User: The target is a carboxymuconolactone decarboxylase-like domain-containing protein from Chloroflexota.

Target sequence: MSEPIRSFTTAVPYWRPRITPVDIEGASDEQLEAMKVTTSNTKIGEFTLVLALDPETLLHFTPLINGIMSGQGGLSRPETELGAVSASVVNRSIYCAAAHSDQYNQLTKDDAVMDSIFSSGEAADISPRQKALLLFSSKLSKCPSEATKADVERLSDNGLDMDEVLDLVFAASLFSWVNRLSHVLGDPLAQS

Starting binder: MDVDELFEMAQELNSVLEEQMEEMDKFDESDDDDDEELLKMLLSGFRSPLKFLRAFVKMRRLRS

A model of the two together, with the target as the first chain:
């Protein structure tokens, strides 16, 4: 029996749910609508199948996370992922850190940034802008938050306007919540 | 928007998320985490907070 993974990795592990997920072939019309799939067309991950047990929750979750991570804001797609990864490292969410660092690497065609973050944390050898994003998102994710006005000034010094800072707040804060949800509902397992 | 308004918005967002995160943390500490009916009840409890958060994010982006 595989044990849960405890080390950060860009190799996305199998996420084993603690609750029986929706079976797509038996899914209700409400569940299918919330997942926005057909039974013949798309592989749906276990996390979405678990959320579909309450289709109204999934119906609100998906547009919320997509709006924050892929919306029309000024912060770039890789940088919203960097914010999500930063929160996931603080909260020690192995699954979320893996999934979103993998997405970052695909978007940037580069694995050095996430490898450095996972090996060195705040000492990562990354650009001043990337460091400012990492530090702010990490401080915001502490309980209680350690983010300060000086941290926002550092973001501005590295080219973020206030709309971009707001996007980063949304990404990091939402992921502190998503990290806990994925932990309550399942476990990241090593593939055998 | 200025820095004070940013932190006020962040606090509003955090108050909604923190309530849900505390509920999830308490659930993890209990012996009930394997009960599928309790997990389903937890999921249904997110309906209203998520609906609110969708509106919150939209409104704050329109103001900024």
């Amino acid at each position: 029996m595989s044990e849960p993974i405890r080390s950060f990795t860009t190799a996305v592990p199998y996420w084993r749910p603690r609750i029986t997920p929706v079976d797509i072939e038996g899914a209700s019309d409400e569940q299918l609508e919330a997942m926005k799939v057909t039974t013949s067309n798309t592989k749906i991950g276990e996390f979405t199948l678990v959320l579909a047990l309450d289709p109204e929750t999934l119906l609100h979750f998906t547009p919320l996370i997509n709006g924050i991570m892929s919306g029309q804001g000024g912060l770039s797609r890789p940088e919203t992922e960097l914010g999500a990864v930063s929160a996931s490292v603080v909260n020690r969410s192995i699954y979320c850190a893996a999934a979103h660092s993998d997405q970052y690497n695909q978007l940037t065609k580069d694995d050095a940034v996430m490898d450095s973050i996972f090996s060195s944390g705040e000492a990562a050898d990354i650009s001043p802008r990337q460091k400012a994003l990492l530090l702010f998102s990490s401080k915001l994710s502490k309980c209680p938050s350690e983010a300060t006005k000086a941290d926002v000034e550092r973001l501005s010094d590295n080219g973020l306007d206030m709309d971009e800072v707001l996007d980063l707040v949304f990404a990091a804060s939402l992921f502190s919540w998503v990290n806990r949800l994925s932990h309550v509902l399942g476990d990241p397992l090593a593939q055998s | 928007m200025d820095v004070d308004e940013l932190f006020e918005m962040a606090q509003e967002l955090n108050s909604v998320l923190e309530e849900q995160m505390e509920e999830m943390d308490k659930f993890d500490e209990s012996d009930d985490d394997d009960d599928e009916e309790l997990l389903k009840m937890l999921l249904s409890g997110f309906r209203s907070p998520l609906k609110f958060l969708r509106a919150f994010v939209k409104m704050r982006r329109l103001r900024s």

All structures and binding changes here are a computational model's predictions, not observations.

How does F7W affect this binder compared with the starting design?

Expert: It probably outperforms the start, so it becomes the best design so far. In the binder's first helix, W7 meets the same target residues as F7: A147, T148, K149 and V152. Its larger ring may cover that patch more fully.

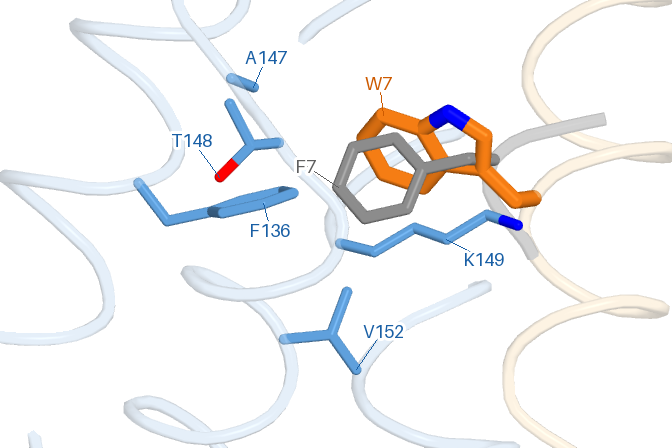
F7W beside A147, T148, K149 and V152, with the old side chain gray, the new one orange and target residues blue. In every panel, a dashed line is a polar contact in that particular model; the text counts only contacts that most of the models share.

User: What consequence do L6I, M21Q and R47K together have for binding?

Expert: Predicted binding becomes weaker, and the pose shifts. I6 keeps the leucine's contacts, but Q21 trades packing on the target's S176, W177 and R180 for a C143 contact and a hydrogen bond to R180. K47 retains only one of arginine's salt bridges, keeping target E56 and losing D54. Either loss could contribute.

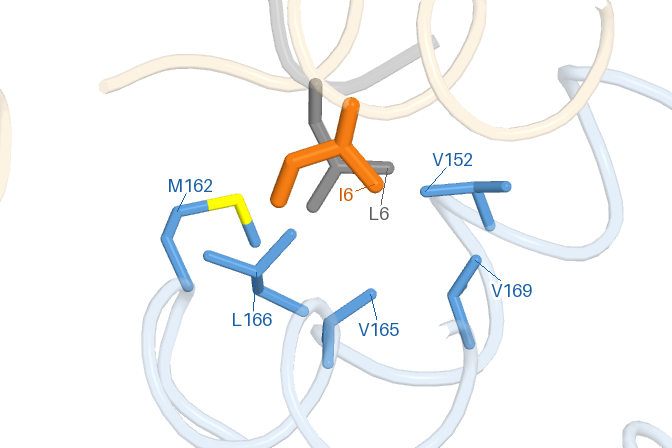
L6I near target M162, V165 and L166.

User: After L43I, does the binder hold the target more or less avidly?

Expert: Apparently neither; predicted binding looks unchanged, so it is not adopted. In the second helix, I43 keeps the backbone hydrogen bond to target T57 and adds packing against T57 and L185, without evident benefit.

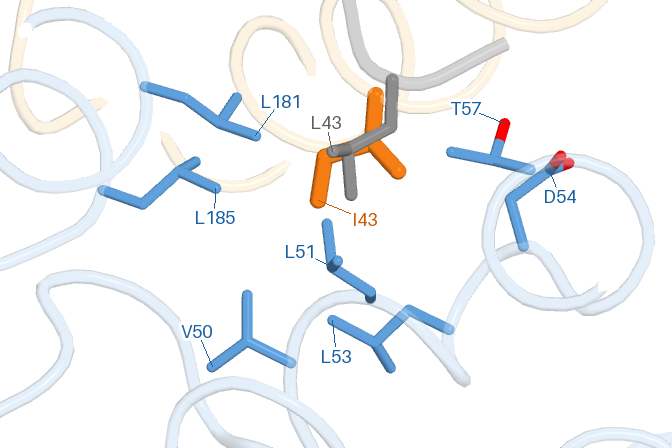
L43I near target T57 and L185.

User: Would M1L, F46S and R54Q hurt how the binder sticks?

Expert: Yes, they're predicted to hurt badly. L1 only grazes the target's M162 and L166, where methionine packed. S46 gains a backbone hydrogen bond to target W177 but loses L181. Q54 still hydrogen-bonds to target H60, while exchanging P63 for L64. Lost hydrophobic packing is a plausible cause.

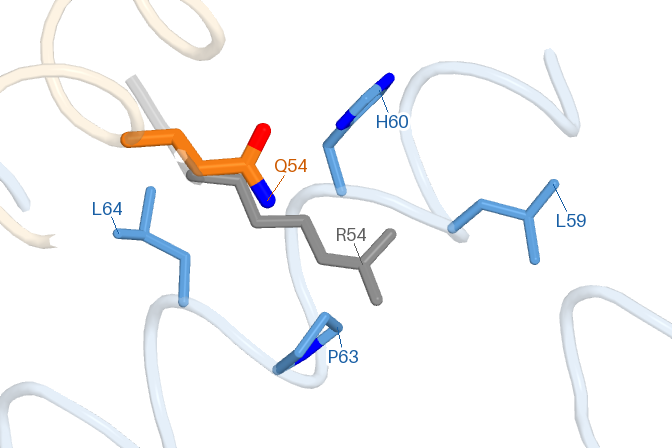
R54Q near target H60, P63 and L64.

User: Does F46S alone undermine what the best design so far does well?

Expert: Yes, the prediction is that it does. F46 lies against the target's W177 and L181, whereas the small, polar serine reaches only W177. The milder drop suggests that M1L, R54Q or both added to the previous mutant's loss.

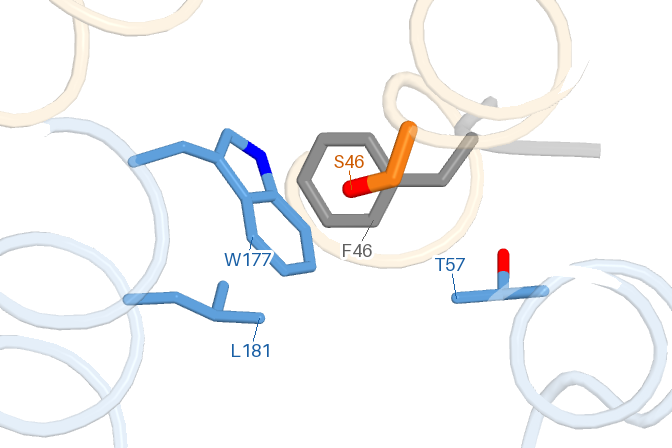
F46S near target W177 and L181.

User: How do R54T, F56V and V57A compare with the best design so far?

Expert: This mutant probably underperforms it. T54 hydrogen-bonds to the backbone of target H60, and V56 still meets target F170. A57, however, loses the valine's packing on target L64, I68 and F170. Shrinking three second-helix side chains may leave this surface underfilled.

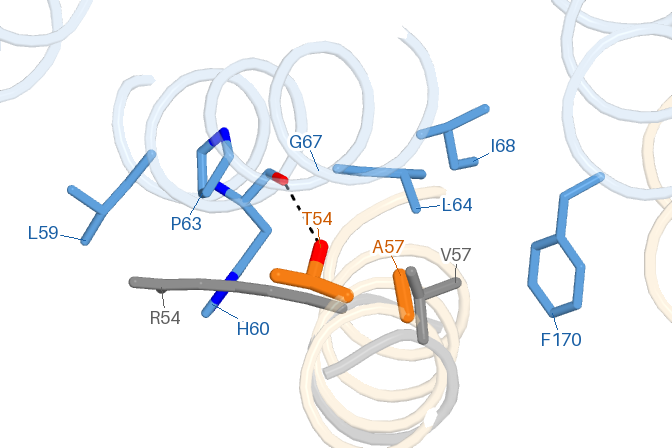
R54T and V57A near target H60, L64, I68 and F170.

User: What does L17G do to binding?

Expert: Predicted binding becomes much weaker, with no reliable placement on the target. L17 sits mid-way along the first helix, against the target's S173 and W177. Glycine removes that packing and may also loosen the helix.

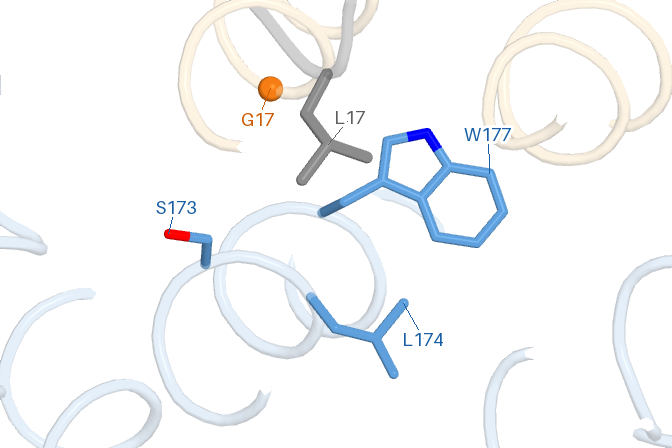
L17G laid onto the earlier design's pose, near target S173, L174 and W177.

User: With N14D, M24F and S44D, is binding more or less avid?

Expert: Far less avid, the model suggests. D14 loses asparagine's hydrogen bond to target S173, and D44 puts a negative charge near target D54, where serine made little contact. F24 keeps methionine's partners. The lost bond and charge repulsion are plausible causes, though neither is isolated.

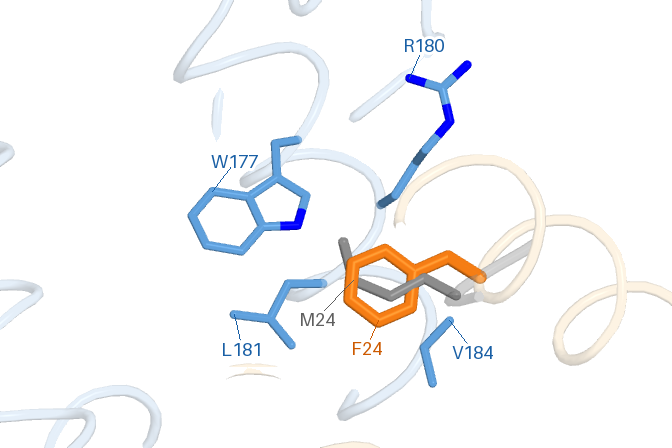
M24F near target W177, R180, L181 and V184.

User: Would L13I, D28S and L43I together hurt binding?

Expert: No, they're predicted to help, and all three carry forward in the new best design so far. I13 keeps target F170 but loses S173. S28, like the aspartate, only skims the target around V184. I43 again adds packing on target T57 and L185. Since L43I alone made no clear difference, the gain seems to need one or both other substitutions; the contacts don't settle which.

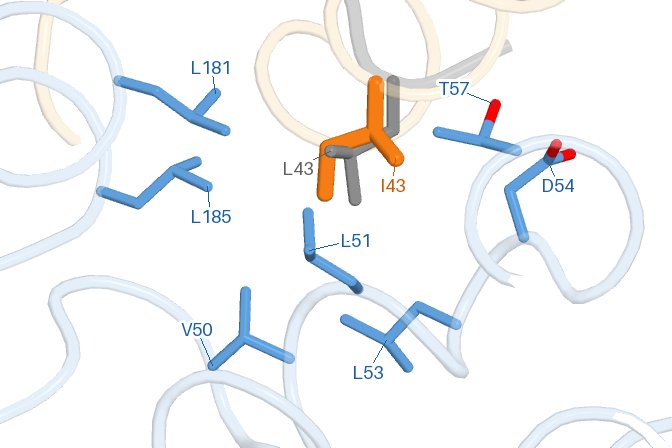
L43I near target T57, L181 and L185.

User: Does L39M undermine that design?

Expert: No, it is predicted to keep pace, so L39 stays. Methionine keeps the leucine's contacts with the target's R18 and I19 loop and also reaches L185, while the binder's D34 and L42 lose contacts. Either hydrophobic side chain seems adequate.

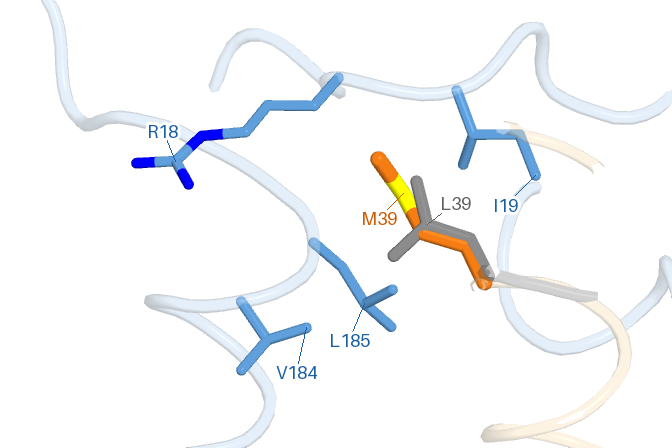
L39M near target R18, I19 and L185.

User: How does L53M measure up?

Expert: It probably matches the best design so far and is not kept. Both side chains rest on target L64, which seems to accept either similarly sized nonpolar partner.

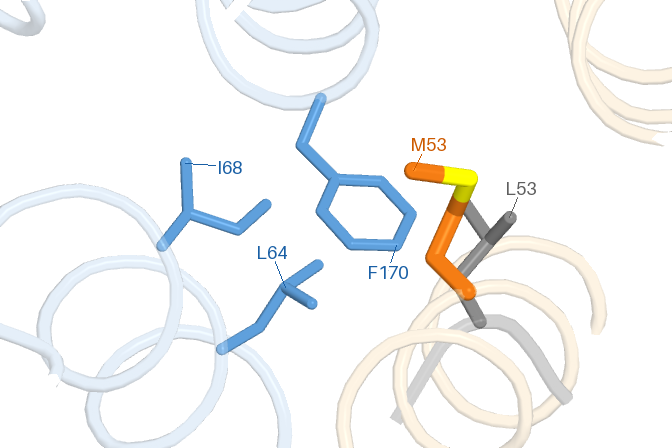
L53M near target L64, I68 and F170.

User: What follows for binding from M1L, L17E and L39M?

Expert: It is expected to become much weaker, and no dependable pose emerges. M1 was only loosely in contact, and L39M was tolerated alone. Suspicion falls on L17E, which would put a charge where leucine packed against target S173 and W177.

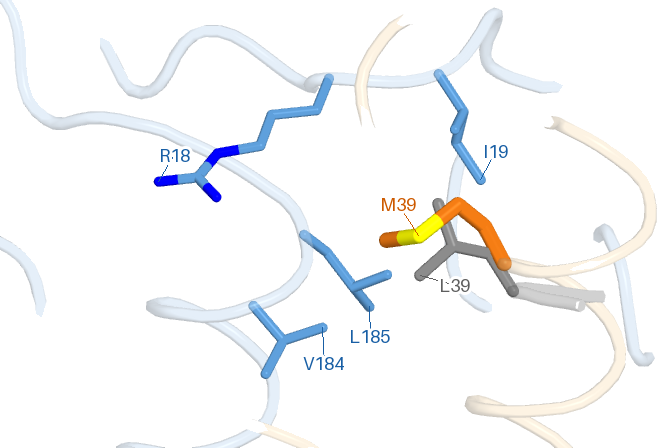
L39M near target R18, I19, V184 and L185.

User: After K40L, does the binder bind more or less avidly?

Expert: Neither, by the prediction, so K40 stays. Lysine packs on target I19, while leucine meets target L53 instead. One contact replaces another, and the positive charge appears dispensable.

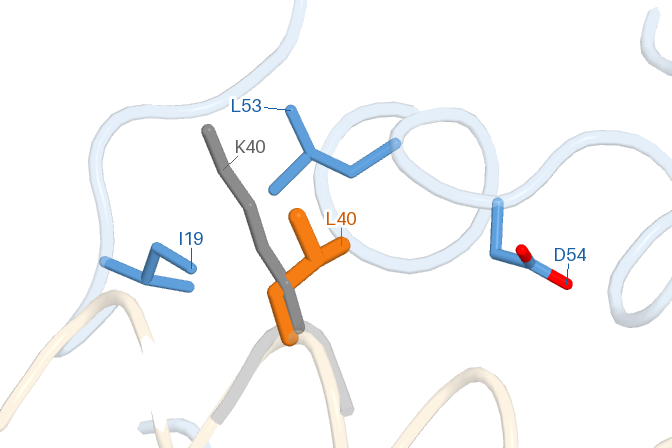
K40L near target I19, L53 and D54.

User: Would I13L, L17E and L39M hurt the binder's grip?

Expert: Yes, they're predicted to hurt severely, leaving the pose uncertain. I13L restores a leucine that previously packed on target F170, and L39M alone was harmless. L17E is again the likeliest cause: every mutant lacking L17 loses its defined pose.

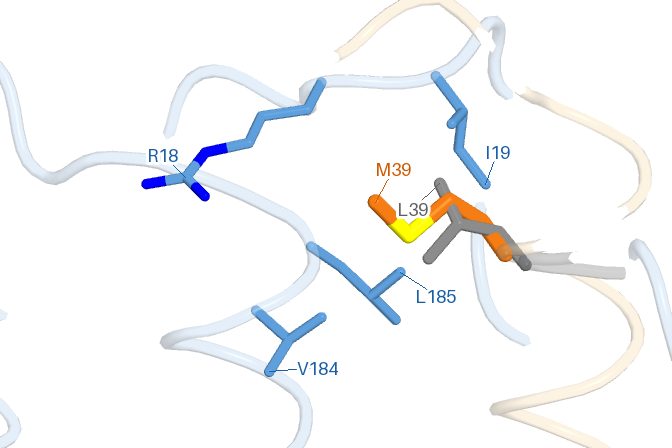
L39M beside target R18, I19, V184 and L185.

User: Does M24W undermine the best design so far?

Expert: Yes, it is predicted to weaken binding. Tryptophan meets the same target residues as methionine, W177, R180, L181 and V184, but the binder's N14 and R61 each lose a hydrogen bond. A rigid, bulky ring may disturb the fit, which is also compatible with the earlier mutant containing M24F.

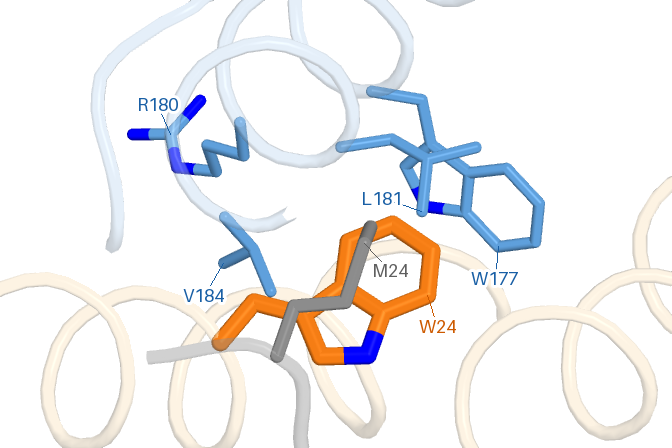
M24W near target W177, R180, L181 and V184.

User: How does D33M compare?

Expert: It probably underperforms the best design so far. Position 33 lies in the binder's connecting loop, and both side chains only brush target V184. Local contacts explain little, so the effect may be indirect: binder N14, M24 and D34 lose contacts with target S173, V184 and R18, respectively.

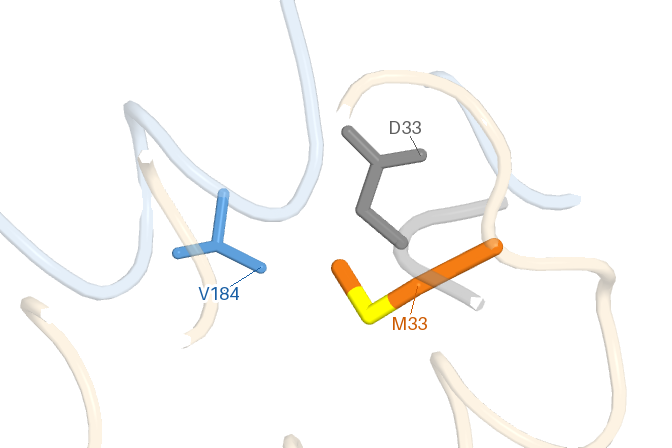
D33M near target V184.

User: What consequence does V3I have?

Expert: None is evident; predicted binding is about the same, so V3 stays. Isoleucine keeps valine's packing on target K149, V152 and M162 and adds E153, but the extra reach seems to earn nothing.

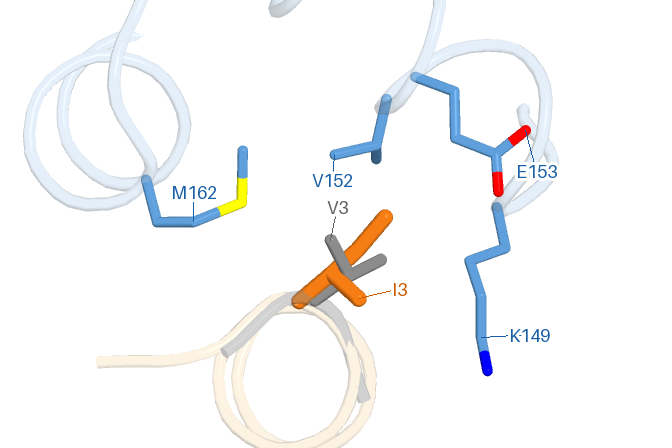
V3I near target K149, V152, E153 and M162.

User: Which design is best overall, and what does this target want from a binder?

Expert: The best carries F7W, L13I, D28S and L43I. It is predicted to bind far better than the start, with a confidently modelled interface.

Final binder: MDVDELWEMAQEINSVLEEQMEEMDKFSESDDDDDEELLKMLISGFRSPLKFLRAFVKMRRLRS

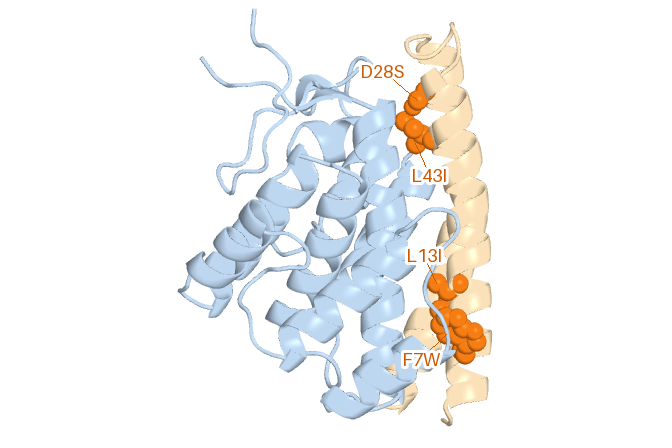
The final complex, with the target pale blue, the binder pale orange and side chains that differ from the start as orange spheres.

The predictions favor two helices with hydrophobic faces gathered around the target's W177 and F170. On the binder, they support leucine at 17, a large nonpolar ring at 46, flexible methionine at 24 and tryptophan at 7, against target A147 to V152. I13, S28 and I43 are favored as a set.

Evidence for keeping binder M21, V57 and the polar contacts is less direct, coming from combined substitutions. Those polar contacts are N14 with target S173, R47 with target D54 and E56, and R54 with target H60. Binder positions 3, 39, 40 and 53 tolerate the nonpolar alternatives tried.

The predictions argue against glycine at binder position 17, serine at 46, tryptophan at 24 and methionine at 33, and probably against a negative charge at 17 or beside target D54. Extra contacts alone do not reliably improve predicted binding.